# Antibody substitutions against a DUF5666 domain-containing protein

The target is a DUF5666 domain-containing protein from Pseudomonadota.

Target sequence: MSLRSTAILVAALAIAAGTATAWAHHGWSWAEAEQMQLRGVVKQVQIAPPHPWLDVQTADDGLWRVELGNPSQTQRAGFVEGSAKPGDAVVATGNRSQDRAEKRMKAVQISVGGKTYDIYPERIRR

Starting Fv, with heavy (HC) and light (LC) chains each numbered sequentially: VH: QVQLQQSGAELVKPGASVKISCKASGYTFTYAAMNWVKQRPGKGLEWIGQINPGRGSTNYNGKFKGKATLTADKSSSTAYMQFSSLTSEDSAVYFCARSYDDDDVFFDYWGQGTTLTVSS VL: DIQMTQTTSSLSASLGDRVSISCRASQDIDDQLNWYQQKPDGTVKLLIHYAKYLNSGVPSRFSGSGFGTDYSLTITNLEQEDIATYFCQQSKEEPVTFGAGTKLEIK

Predicted starting complex, target first:
């Protein structure tokens, strides 16, 4: 988002450059490239620099730190104070830490409180 | 405490190559990007590029493509910048600088700088 | 590339003063503007990121403001340790670029 937040994907045609994987911005250096979905209950929310975050309690995989975008990017996605509260059910889509002992992910999309927030819309995989 | 310790000053001749190191401590090296910045007297600061140590992927300012090569050694938590075909225009202080995420390029910790002098 | 302009190259002020350092981007950078302090010994520190968020450990007498293309760093109650050169930097698009710097001196 901030530098080149756009992942350049190979569309089926017309793009004259090489493949998106050859020219795309890579994900976060600490996170795996593959996206995963995390389901749980919000335990804590912090809307503060440098990155807003949620603590999410899962049923069988412990407590996870879910990081959002930078403050400007998170606000532009519509995620503000009050968007999530302790006790809310949440689904986070994002990229987990490469260190599998660390329960941490960078969220590209969050669903909570009946709303879906696209934190990094160009990085969302279906 | 996060620290970035750079290798010492270099005095080299035109046409030579040089490799500058930046050893990181106080955080998990693969969790942040490492950037390099050039400072010439009176010319301000120029971003050279970044490396993502976890994947080894690099992203360069086009001005420095073919001139600078960024690498990282995860086992020693050290980032490297190599210059080839040095000229007097390469004389500068070079900083390594950490960014929190590779999409969030603000430099929260800086090395002490490495002075490179290219003298004929 | 996005050009960052700091029109004031040097600035003299007295202890206790309030000073403001301006930075203009050649296009809208959506608050993706950072401020750095370089001390005379060459050391560089982040002061402010995303236009107005103070980095950890930075005194509250520093503040950032602005939007769009026009940004400012304000230092209140100027202290001797504030002798430094101040750089703005945009992170909206690659390559990230810096202003030429504003050198602050205490008279």
């Amino acid at each position: 988002m901030s530098l080149r937040s756009t992942a350049i994907l190979v569309a089926a045609l017309a793009i004259a450059a090489g493949t998106a994987t050859a020219w795309a911005h890579h994900g976060w250096s600490w996170a795996e490239a593959e996206q995963m979905q995390l389901r749980g209950v919000v335990k804590q929310v912090q809307i503060a620099p440098p990155h807003p975050w949620l603590d999410v309690q899962t049923a069988d995989d412990g407590l996870w730190r879910v990081e959002l975008g930078n403050p400007s990017q998170t606000q532009r996605a519509g995620f503000v104070e009050g968007s999530a509260k302790p006790g809310d059910a949440v689904v986070a889509t994002g990229n987990r830490s490469q260190d599998r002992a660390e329960k941490r992910m960078k969220a590209v999309q969050i669903s909570v409180g009946g709303k879906t927030y696209d934190i990094y819309p160009e990085r969302i995989r279906r | 405490q996060v620290q970035l310790q750079q290798s010492g000053a270099e005095l080299v001749k035109p046409g030579a190559s040089v490799k500058i190191s930046c050893k990181a401590s106080g955080y998990t090296f693969t969790y942040a990007a490492m950037n390099w910045v050039k400072q010439r007297p009176g010319k301000g600061l120029e971003w050279i590029g970044q490396i993502n140590p976890g994947r080894g992927s690099t992203n360069y300012n086009g001005k420095f493509k073919g001139k600078a090569t960024l690498t990282a050694d995860k086992s020693s938590s050290t980032a490297y910048m190599q210059f080839s075909s040095l000229t007097s225009e390469d004389s500068a202080v070079y900083f390594c600088a950490r960014s929190y995420d590779d999409d969030d390029v603000f430099f929260d910790y800086w090395g002490q700088g490495t002075t490179l002098t290219v003298s004929s | 590339d996005i050009q960052m302009t700091q029109t004031t190259s040097s600035l003299s002020a007295s202890l206790g003063d309030r000073v403001s350092i301006s930075c203009r981007a050649s296009q809208d950078i959506d608050d993706q503007l950072n401020w750095y302090q370089q001390k005379p010994d060459g050391t560089v520190k982040l002061l402010i990121h995303y236009a107005k968020y103070l980095n950890s450990g930075v005194p509250s007498r520093f503040s950032g403001s602005g939007f769009g293309t026009d940004y400012s760093l304000t230092i209140t109650n100027l202290e001797q340790e504030d002798i430094a050169t101040y750089f703005c930097q945009q992170s909206k698009e690659e390559p990230v670029t810096f202003g030429a710097g504003t050198k602050l001196e205490i008279k």

However plausible they look, the structures and binding effects described here are all computed, not measured.

## Mutant 1

With HC Tyr100Leu, Asp101His and Asp103Ser, the predicted grip on the target is far looser than at the start. In the starting CDR-H3, HC Tyr100 hydrogen-bonds to target Glu67, while HC Asp101 and Asp103 form salt bridges with target Lys106 and Arg123, respectively. The mutant cannot be placed reliably, perhaps because so much polar anchoring goes at once. The starting design remains the current lead.

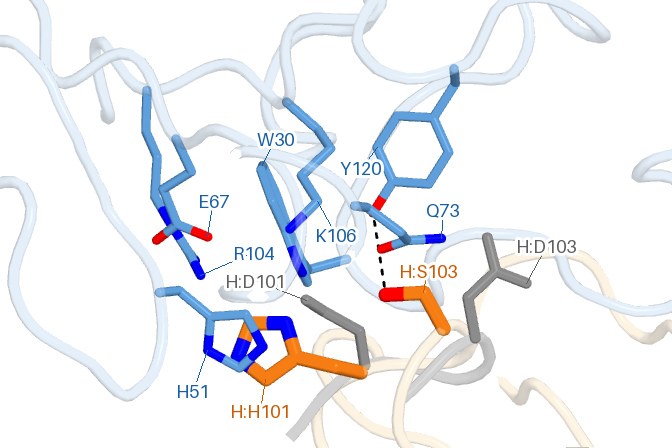
HC Asp103Ser and Asp101His near target His51, Glu67 and Lys106, with old side chains gray, new ones orange and target residues blue. The close-ups each come from a single predicted structure, whose polar contacts are dashed; the description keeps to bonds found in a majority of the models.

## Mutant 2

HC Ala32Arg, Ala33Leu and Val105Phe together make what is predicted to be a better binder. The new side chains do not explain it: HC Arg32 and Leu33 only graze target Ser29, HC Phe105 has no steady target partner, and the backbone hydrogen bond from HC Ala32 to target Ser29 is gone. The pose shifts, however, so the benefit may be indirect. HC Tyr31 trades target Asp99 for Gln98, and HC Asn52 now hydrogen-bonds to target Ser29. This becomes the current lead.

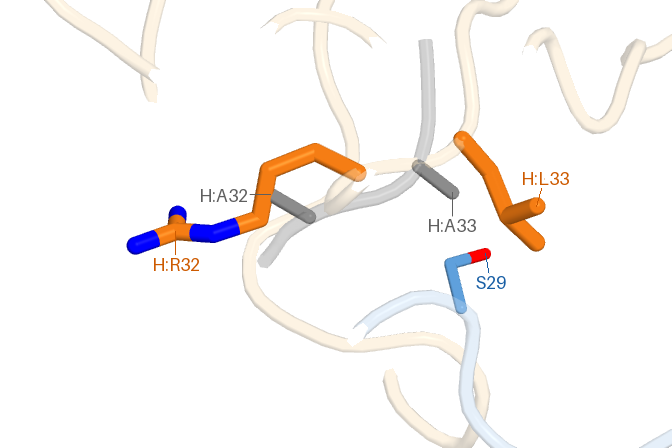
HC Ala32Arg and Ala33Leu beside target Ser29.

## Mutant 3

HC Arg32His, Leu33Ala and Phe105Val render the antibody a less potent binder in the model. These positions hardly engage the target before or after. Elsewhere, HC Arg55 gains hydrogen bonds to the target backbone, but HC Asp101 loses its bond to target Trp30 and HC Asp103 its packing against target Tyr120. The larger residues may help position CDR-H3, and the current lead keeps them.

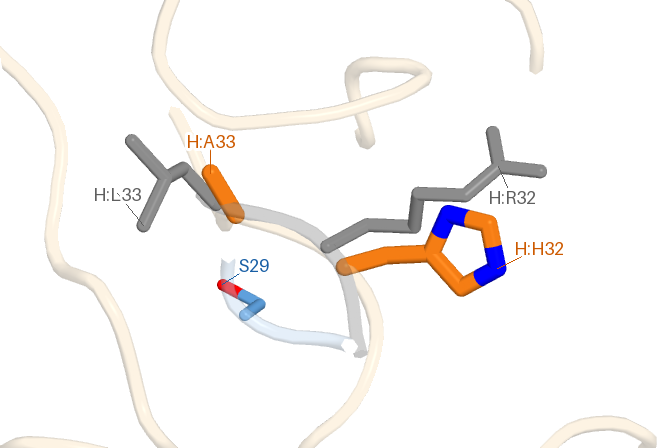
HC Leu33Ala and Arg32His beside target Ser29.

## Mutant 4

The mutant carrying HC Ser57Glu, HC Asp104Asn and LC Gln32Met has a tighter predicted grip than the current lead. HC Glu57 reaches target His26 with a hydrogen bond, where the shorter serine made no lasting contact. HC Asn104 keeps the bond to target His51 and adds one to the backbone of target Pro50, plausibly because an amide can donate to a carbonyl and a carboxylate cannot. LC Met32 lies against target Ser72, whereas the glutamine only brushed target Arg76. Any of these could contribute, and all are carried forward.

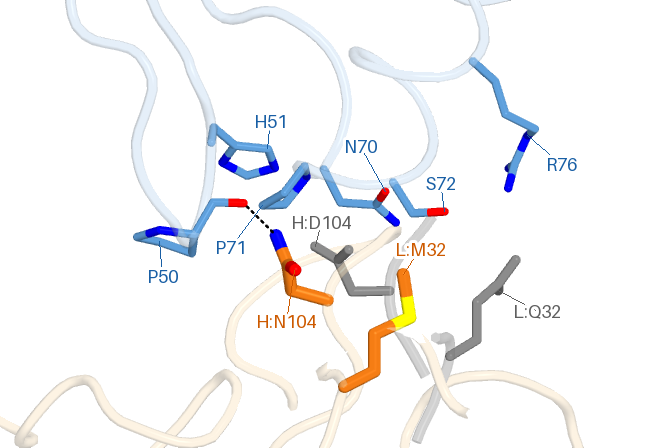
HC Asp104Asn and LC Gln32Met with target Pro50, His51, Ser72 and Arg76.

## Mutant 5

HC Asp103Glu with LC Tyr50Val and Tyr53Met reads, by prediction, as a far worse binder. In the current lead, HC Asp103 is a hub: it rests against target Trp28, hydrogen-bonds with target His51, Asn70 and Tyr120, and pairs with target Lys106. The CDR-L2 tyrosines cover target Pro49 and Pro71, a favorable pairing of aromatic and proline rings. No dependable pose emerges for the mutant. An extra methylene could upset the hub, or the missing rings could be responsible.

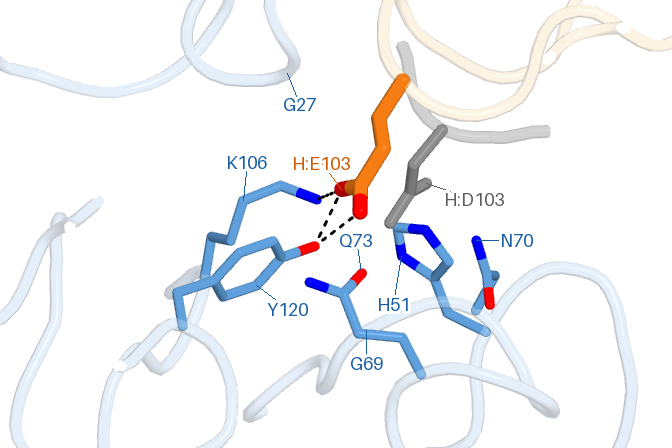
HC Asp103Glu among target His51, Asn70, Lys106 and Tyr120.

## Mutant 6

HC Leu33Asn, Asn52Ile and Asp103Asn leave the antibody far less potent in computed binding. HC Leu33 and Asn52 only skim the target near Ser29, so the likeliest cost is neutralizing HC Asp103, the partner of target Lys106. That remains an inference, since the mutant's placement is uncertain and the substitutions come together.

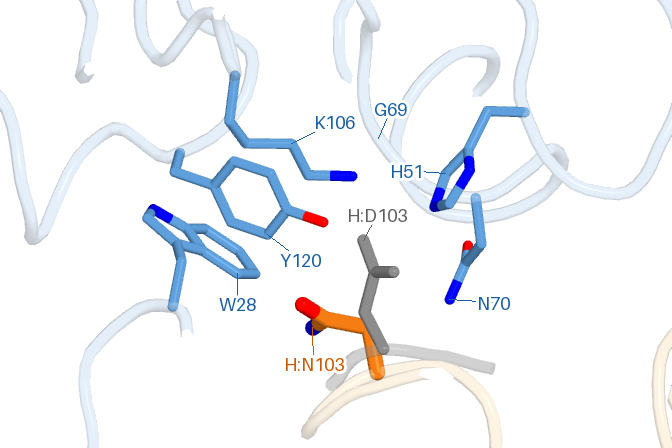
HC Asp103Asn, laid onto the earlier design's pose, with target Trp28, His51, Asn70, Lys106 and Tyr120.

## Mutant 7

With HC Arg55Lys and Tyr100Asp, the modelled grip is much looser. HC Arg55 makes only glancing contact with target His26, and lysine preserves its charge. HC Tyr100 leans on target Pro50, and aspartate replaces that ring with yet another charge in an acidic loop. This seems the more damaging substitution, though there is no trustworthy pose to check it against.

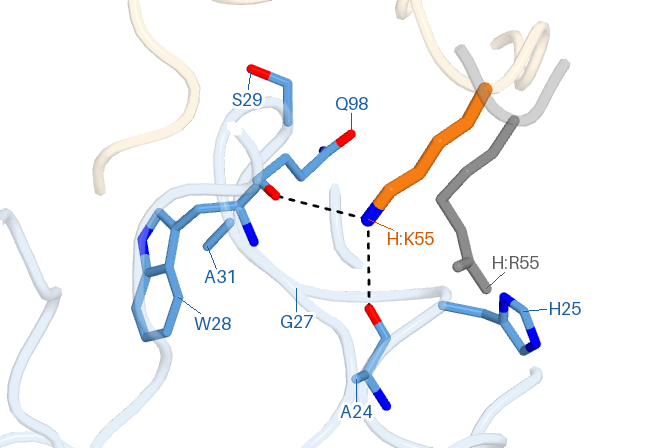
HC Arg55Lys near target Ala24, His25, Trp28 and Ser29.

## Mutant 8

HC Tyr100Asp paired with Asn104Asp is expected to give a far worse binder. HC Asp100 leaves target Pro50 and merely brushes target Trp30. HC Asp104 still touches target His51, but lacks the asparagine's hydrogen bonds to it and to the Pro50 backbone. HC Asp102 also lets go of target Ser29. The target surface around Pro50 appears to prefer neutral partners.

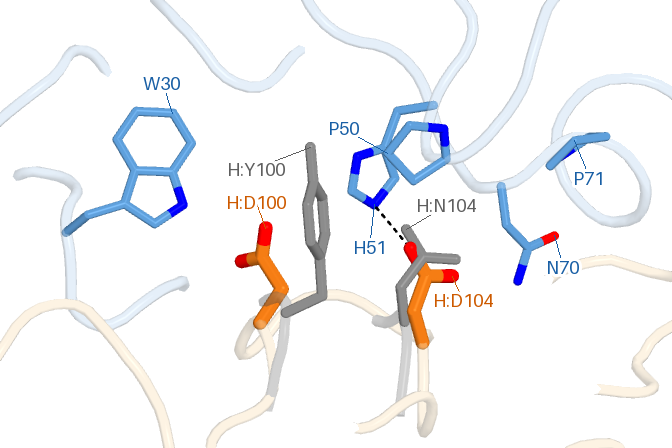
HC Asn104Asp and Tyr100Asp with target Trp30, Pro50 and His51.

## Mutant 9

HC Thr30His, HC Asp102Asn and LC Asp30Ser make predicted binding far weaker. HC Thr30 and LC Asp30 are peripheral, just reaching target Ser29 and Ser72, respectively. HC Asp102, by contrast, nestles against target Trp28 and Ser29 and hydrogen-bonds to that serine's backbone and hydroxyl. A carboxylate is well suited to accepting such bonds, making its loss the main suspect, but the model settles on no convincing arrangement.

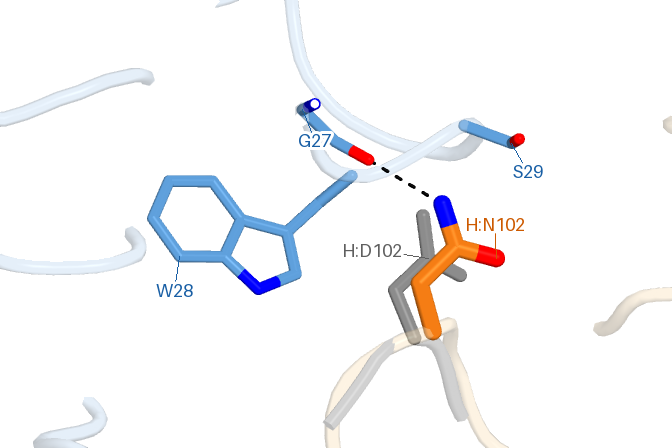
HC Asp102Asn beside target Gly27, Trp28 and Ser29.

## Mutant 10

The HC Arg32Lys and Asp102Asn mutant has a far looser computed grip. HC Asn102 gives up target Ser29 and only skirts target Trp23, His26, Gly27 and Trp28. The backbones of HC Tyr31 and Lys32 pick up hydrogen bonds to target Ser29, evidently without compensating. Since lysine keeps the arginine's charge, suspicion again falls on the lost carboxylate.

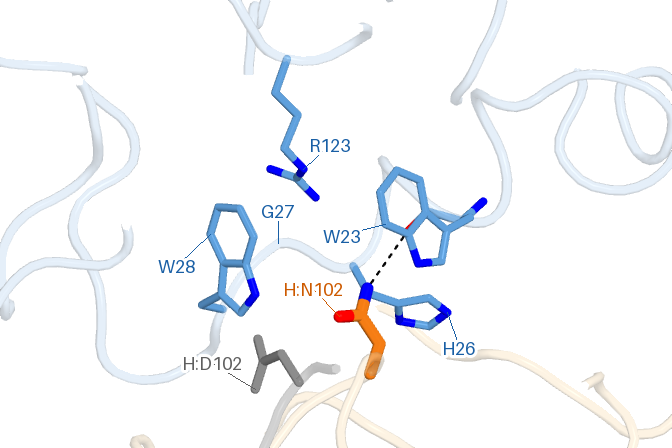
HC Asp102Asn, with the old binder laid onto the new pose, near target Trp23, His26, Gly27 and Trp28.

## Mutant 11

For HC Asp102Leu with LC Tyr50Leu, the prediction is a much worse binder. A leucine side chain can reproduce neither the hydrogen bonds of HC Asp102 to target Ser29 nor the flat face that LC Tyr50 offers target Pro49 and Pro71. Either loss could matter, and the complex is too uncertain to distinguish them.

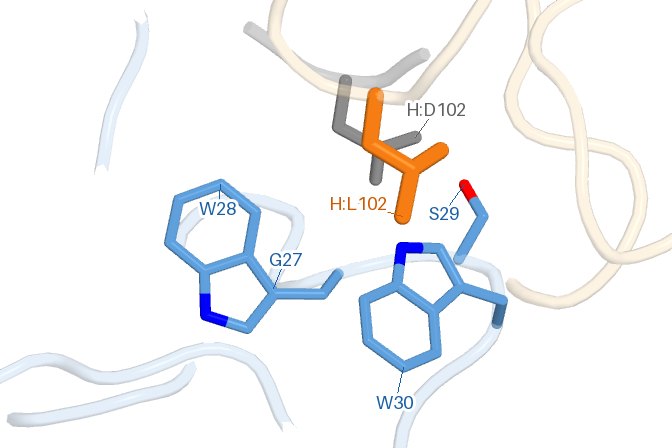
HC Asp102Leu, laid onto the earlier design's pose, beside target Gly27, Trp28, Ser29 and Trp30.

## Mutant 12

HC Asp102Leu with LC Asp30Val and Tyr53Trp renders the antibody far less potent in modelled binding. LC Asp30 has little contact to lose, and tryptophan keeps an aromatic ring where LC Tyr53 meets target Pro49. No reliable pose is found, but the substitution shared with the previous mutant points toward the polar attachment at target Ser29.

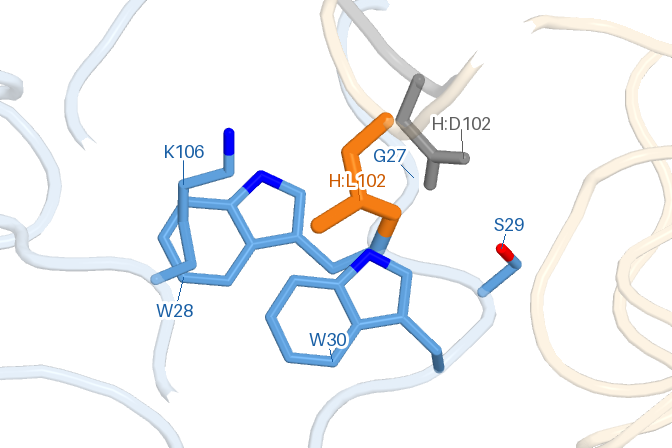
HC Asp102Leu with target Trp28, Ser29, Trp30 and Lys106.

## Mutant 13

With HC Arg32Ser and Phe106Met, the predicted grip is looser. HC Phe106 sits against target Pro50, whereas the flexible methionine finds no stable contact. HC Ser32 and Tyr31 gain backbone hydrogen bonds to target Ser29, which the arginine only grazed. The lost ring is a reasonable explanation, although removing the arginine may also cost something indirectly.

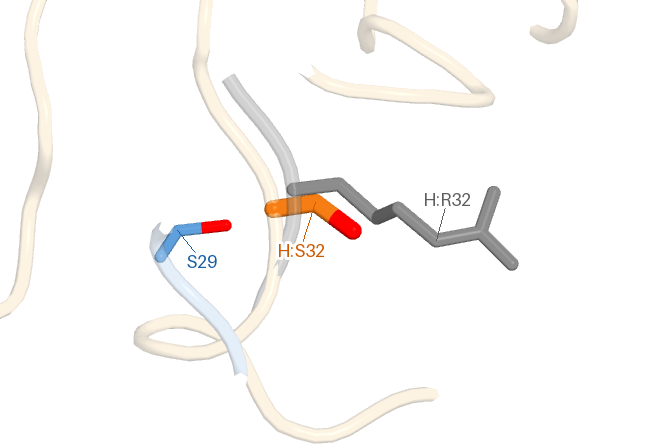
HC Arg32Ser beside target Ser29.

## Mutant 14

HC Asn52His, Glu57Ser and Asn104Asp add up to a far worse binder by prediction. HC His52 stays marginal, like the asparagine before it. HC Ser57 no longer reaches target His26, and HC Asp104 keeps target His51 but loses Pro50. The salt bridge from HC Asp103 to target Lys106 also breaks, and like charges approach: HC Asp101 nears target Glu67, and HC Arg32 nears target Arg104. The damage seems to spread beyond the substituted sites.

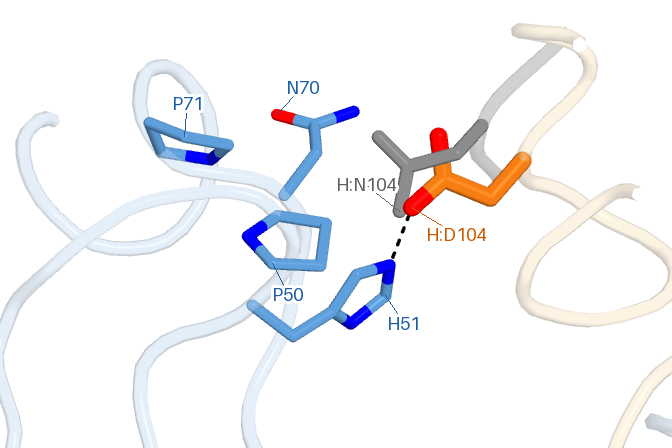
HC Asn104Asp with target Pro50, His51, Asn70 and Pro71.

## Mutant 15

LC Asp31Asn and Lys92Glu render the antibody more potent in predicted binding. LC Lys92, in CDR-L3, had no steady partner, but glutamate forms a salt bridge with Arg76 and a hydrogen bond with Ser72 on a target helix. Nearby, LC Asp30 and Met32 gain packing against target Ser72 and Asn70, respectively. LC position 31 makes no lasting contact either way, so the charge reversal is the likelier cause, though it is not tested alone. Both substitutions enter the current lead.

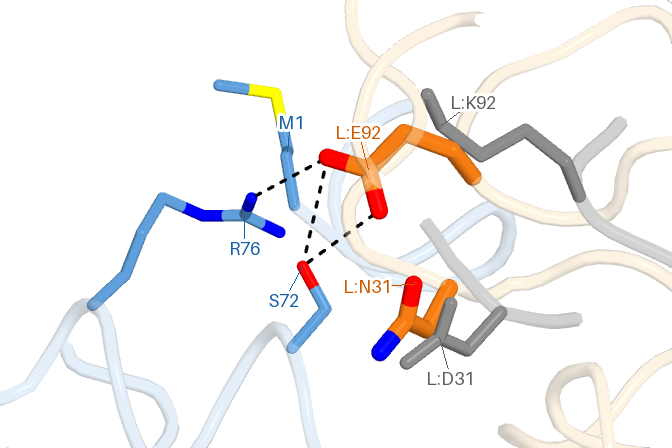
LC Lys92Glu and Asp31Asn with target Ser72 and Arg76.

## Mutant 16

The HC Tyr31Ser, Glu57Leu and Asp102Thr mutant is expected to grip far more loosely. It removes the ring that lies against target Trp30 and Gln98, the glutamate now bonded to the backbone of target His25, and the carboxylate holding target Ser29. Threonine is polar, but neutral and shorter in reach. With no credible pose, the blame cannot be apportioned.

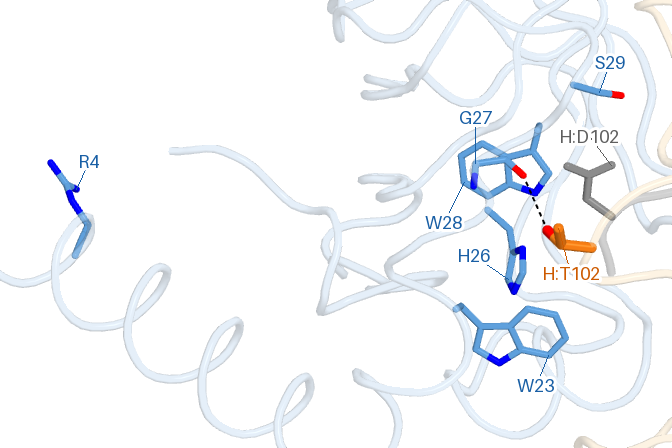
HC Asp102Thr near target His26, Gly27, Trp28 and Ser29.

## Mutant 17

HC Leu33Ala, HC Phe105Pro and LC Glu92Lys come out as a worse binder in the model. LC Lys92 loses the salt bridge to target Arg76 and only grazes target Ser72, consistent with a preference for acid there. Neither HC position engages the target much, yet the pose shifts. HC Asp103 gains a hydrogen bond to target Trp28 but loses one to the Asn70 backbone, along with packing against target Tyr120. Proline may reshape CDR-H3, so the charge need not be the whole explanation.

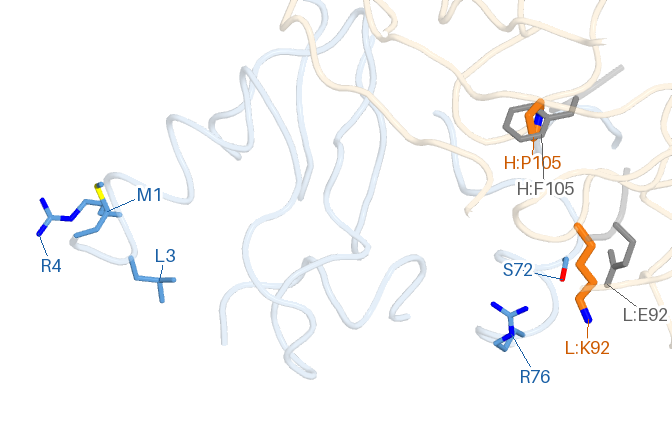
LC Glu92Lys and HC Phe105Pro with target Ser72 and Arg76.

## The resulting design

Mutant 15 is the best overall and is predicted to bind far better than the start, with moderate confidence in its interface. It carries HC Ala32Arg, Ala33Leu, Ser57Glu, Asp104Asn and Val105Phe, plus LC Asp31Asn, Gln32Met and Lys92Glu.

Final sequence: VH: QVQLQQSGAELVKPGASVKISCKASGYTFTYRLMNWVKQRPGKGLEWIGQINPGRGETNYNGKFKGKATLTADKSSSTAYMQFSSLTSEDSAVYFCARSYDDDNFFFDYWGQGTTLTVSS VL: DIQMTQTTSSLSASLGDRVSISCRASQDIDNMLNWYQQKPDGTVKLLIHYAKYLNSGVPSRFSGSGFGTDYSLTITNLEQEDIATYFCQQSEEEPVTFGAGTKLEIK

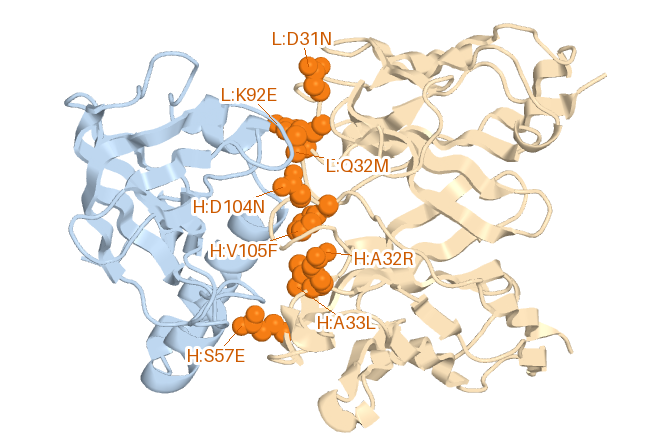
The whole final complex, with the target pale blue, the binder pale orange and side chains that differ from the start as orange spheres.

## What this target wants

The predictions favor an interface centered on CDR-H3, although every preference is inferred from grouped substitutions. Aspartate suits HC 102, against target Ser29, and HC 103, among target His51, Asn70, Lys106 and Tyr120. At HC 104 they favor asparagine, a neutral donor for the backbone of target Pro50.

Around that center, they favor aromatic rings at HC 100 and 106 and LC 50 and 53, covering target Pro49, Pro50 and Pro71. At the edges, glutamate suits HC 57, near target His25 and His26, and LC 92, opposite target Arg76, while LC Met32 adds packing at target Asn70 and Ser72. HC Arg32, Leu33 and Phe105 are favored as a group despite little direct contact.

The predictions argue against replacing HC Asp102 or Asp103, even with close relatives, and against adding acid at HC 100 or 104, stripping the rings that cover the target's prolines, or returning lysine to LC 92.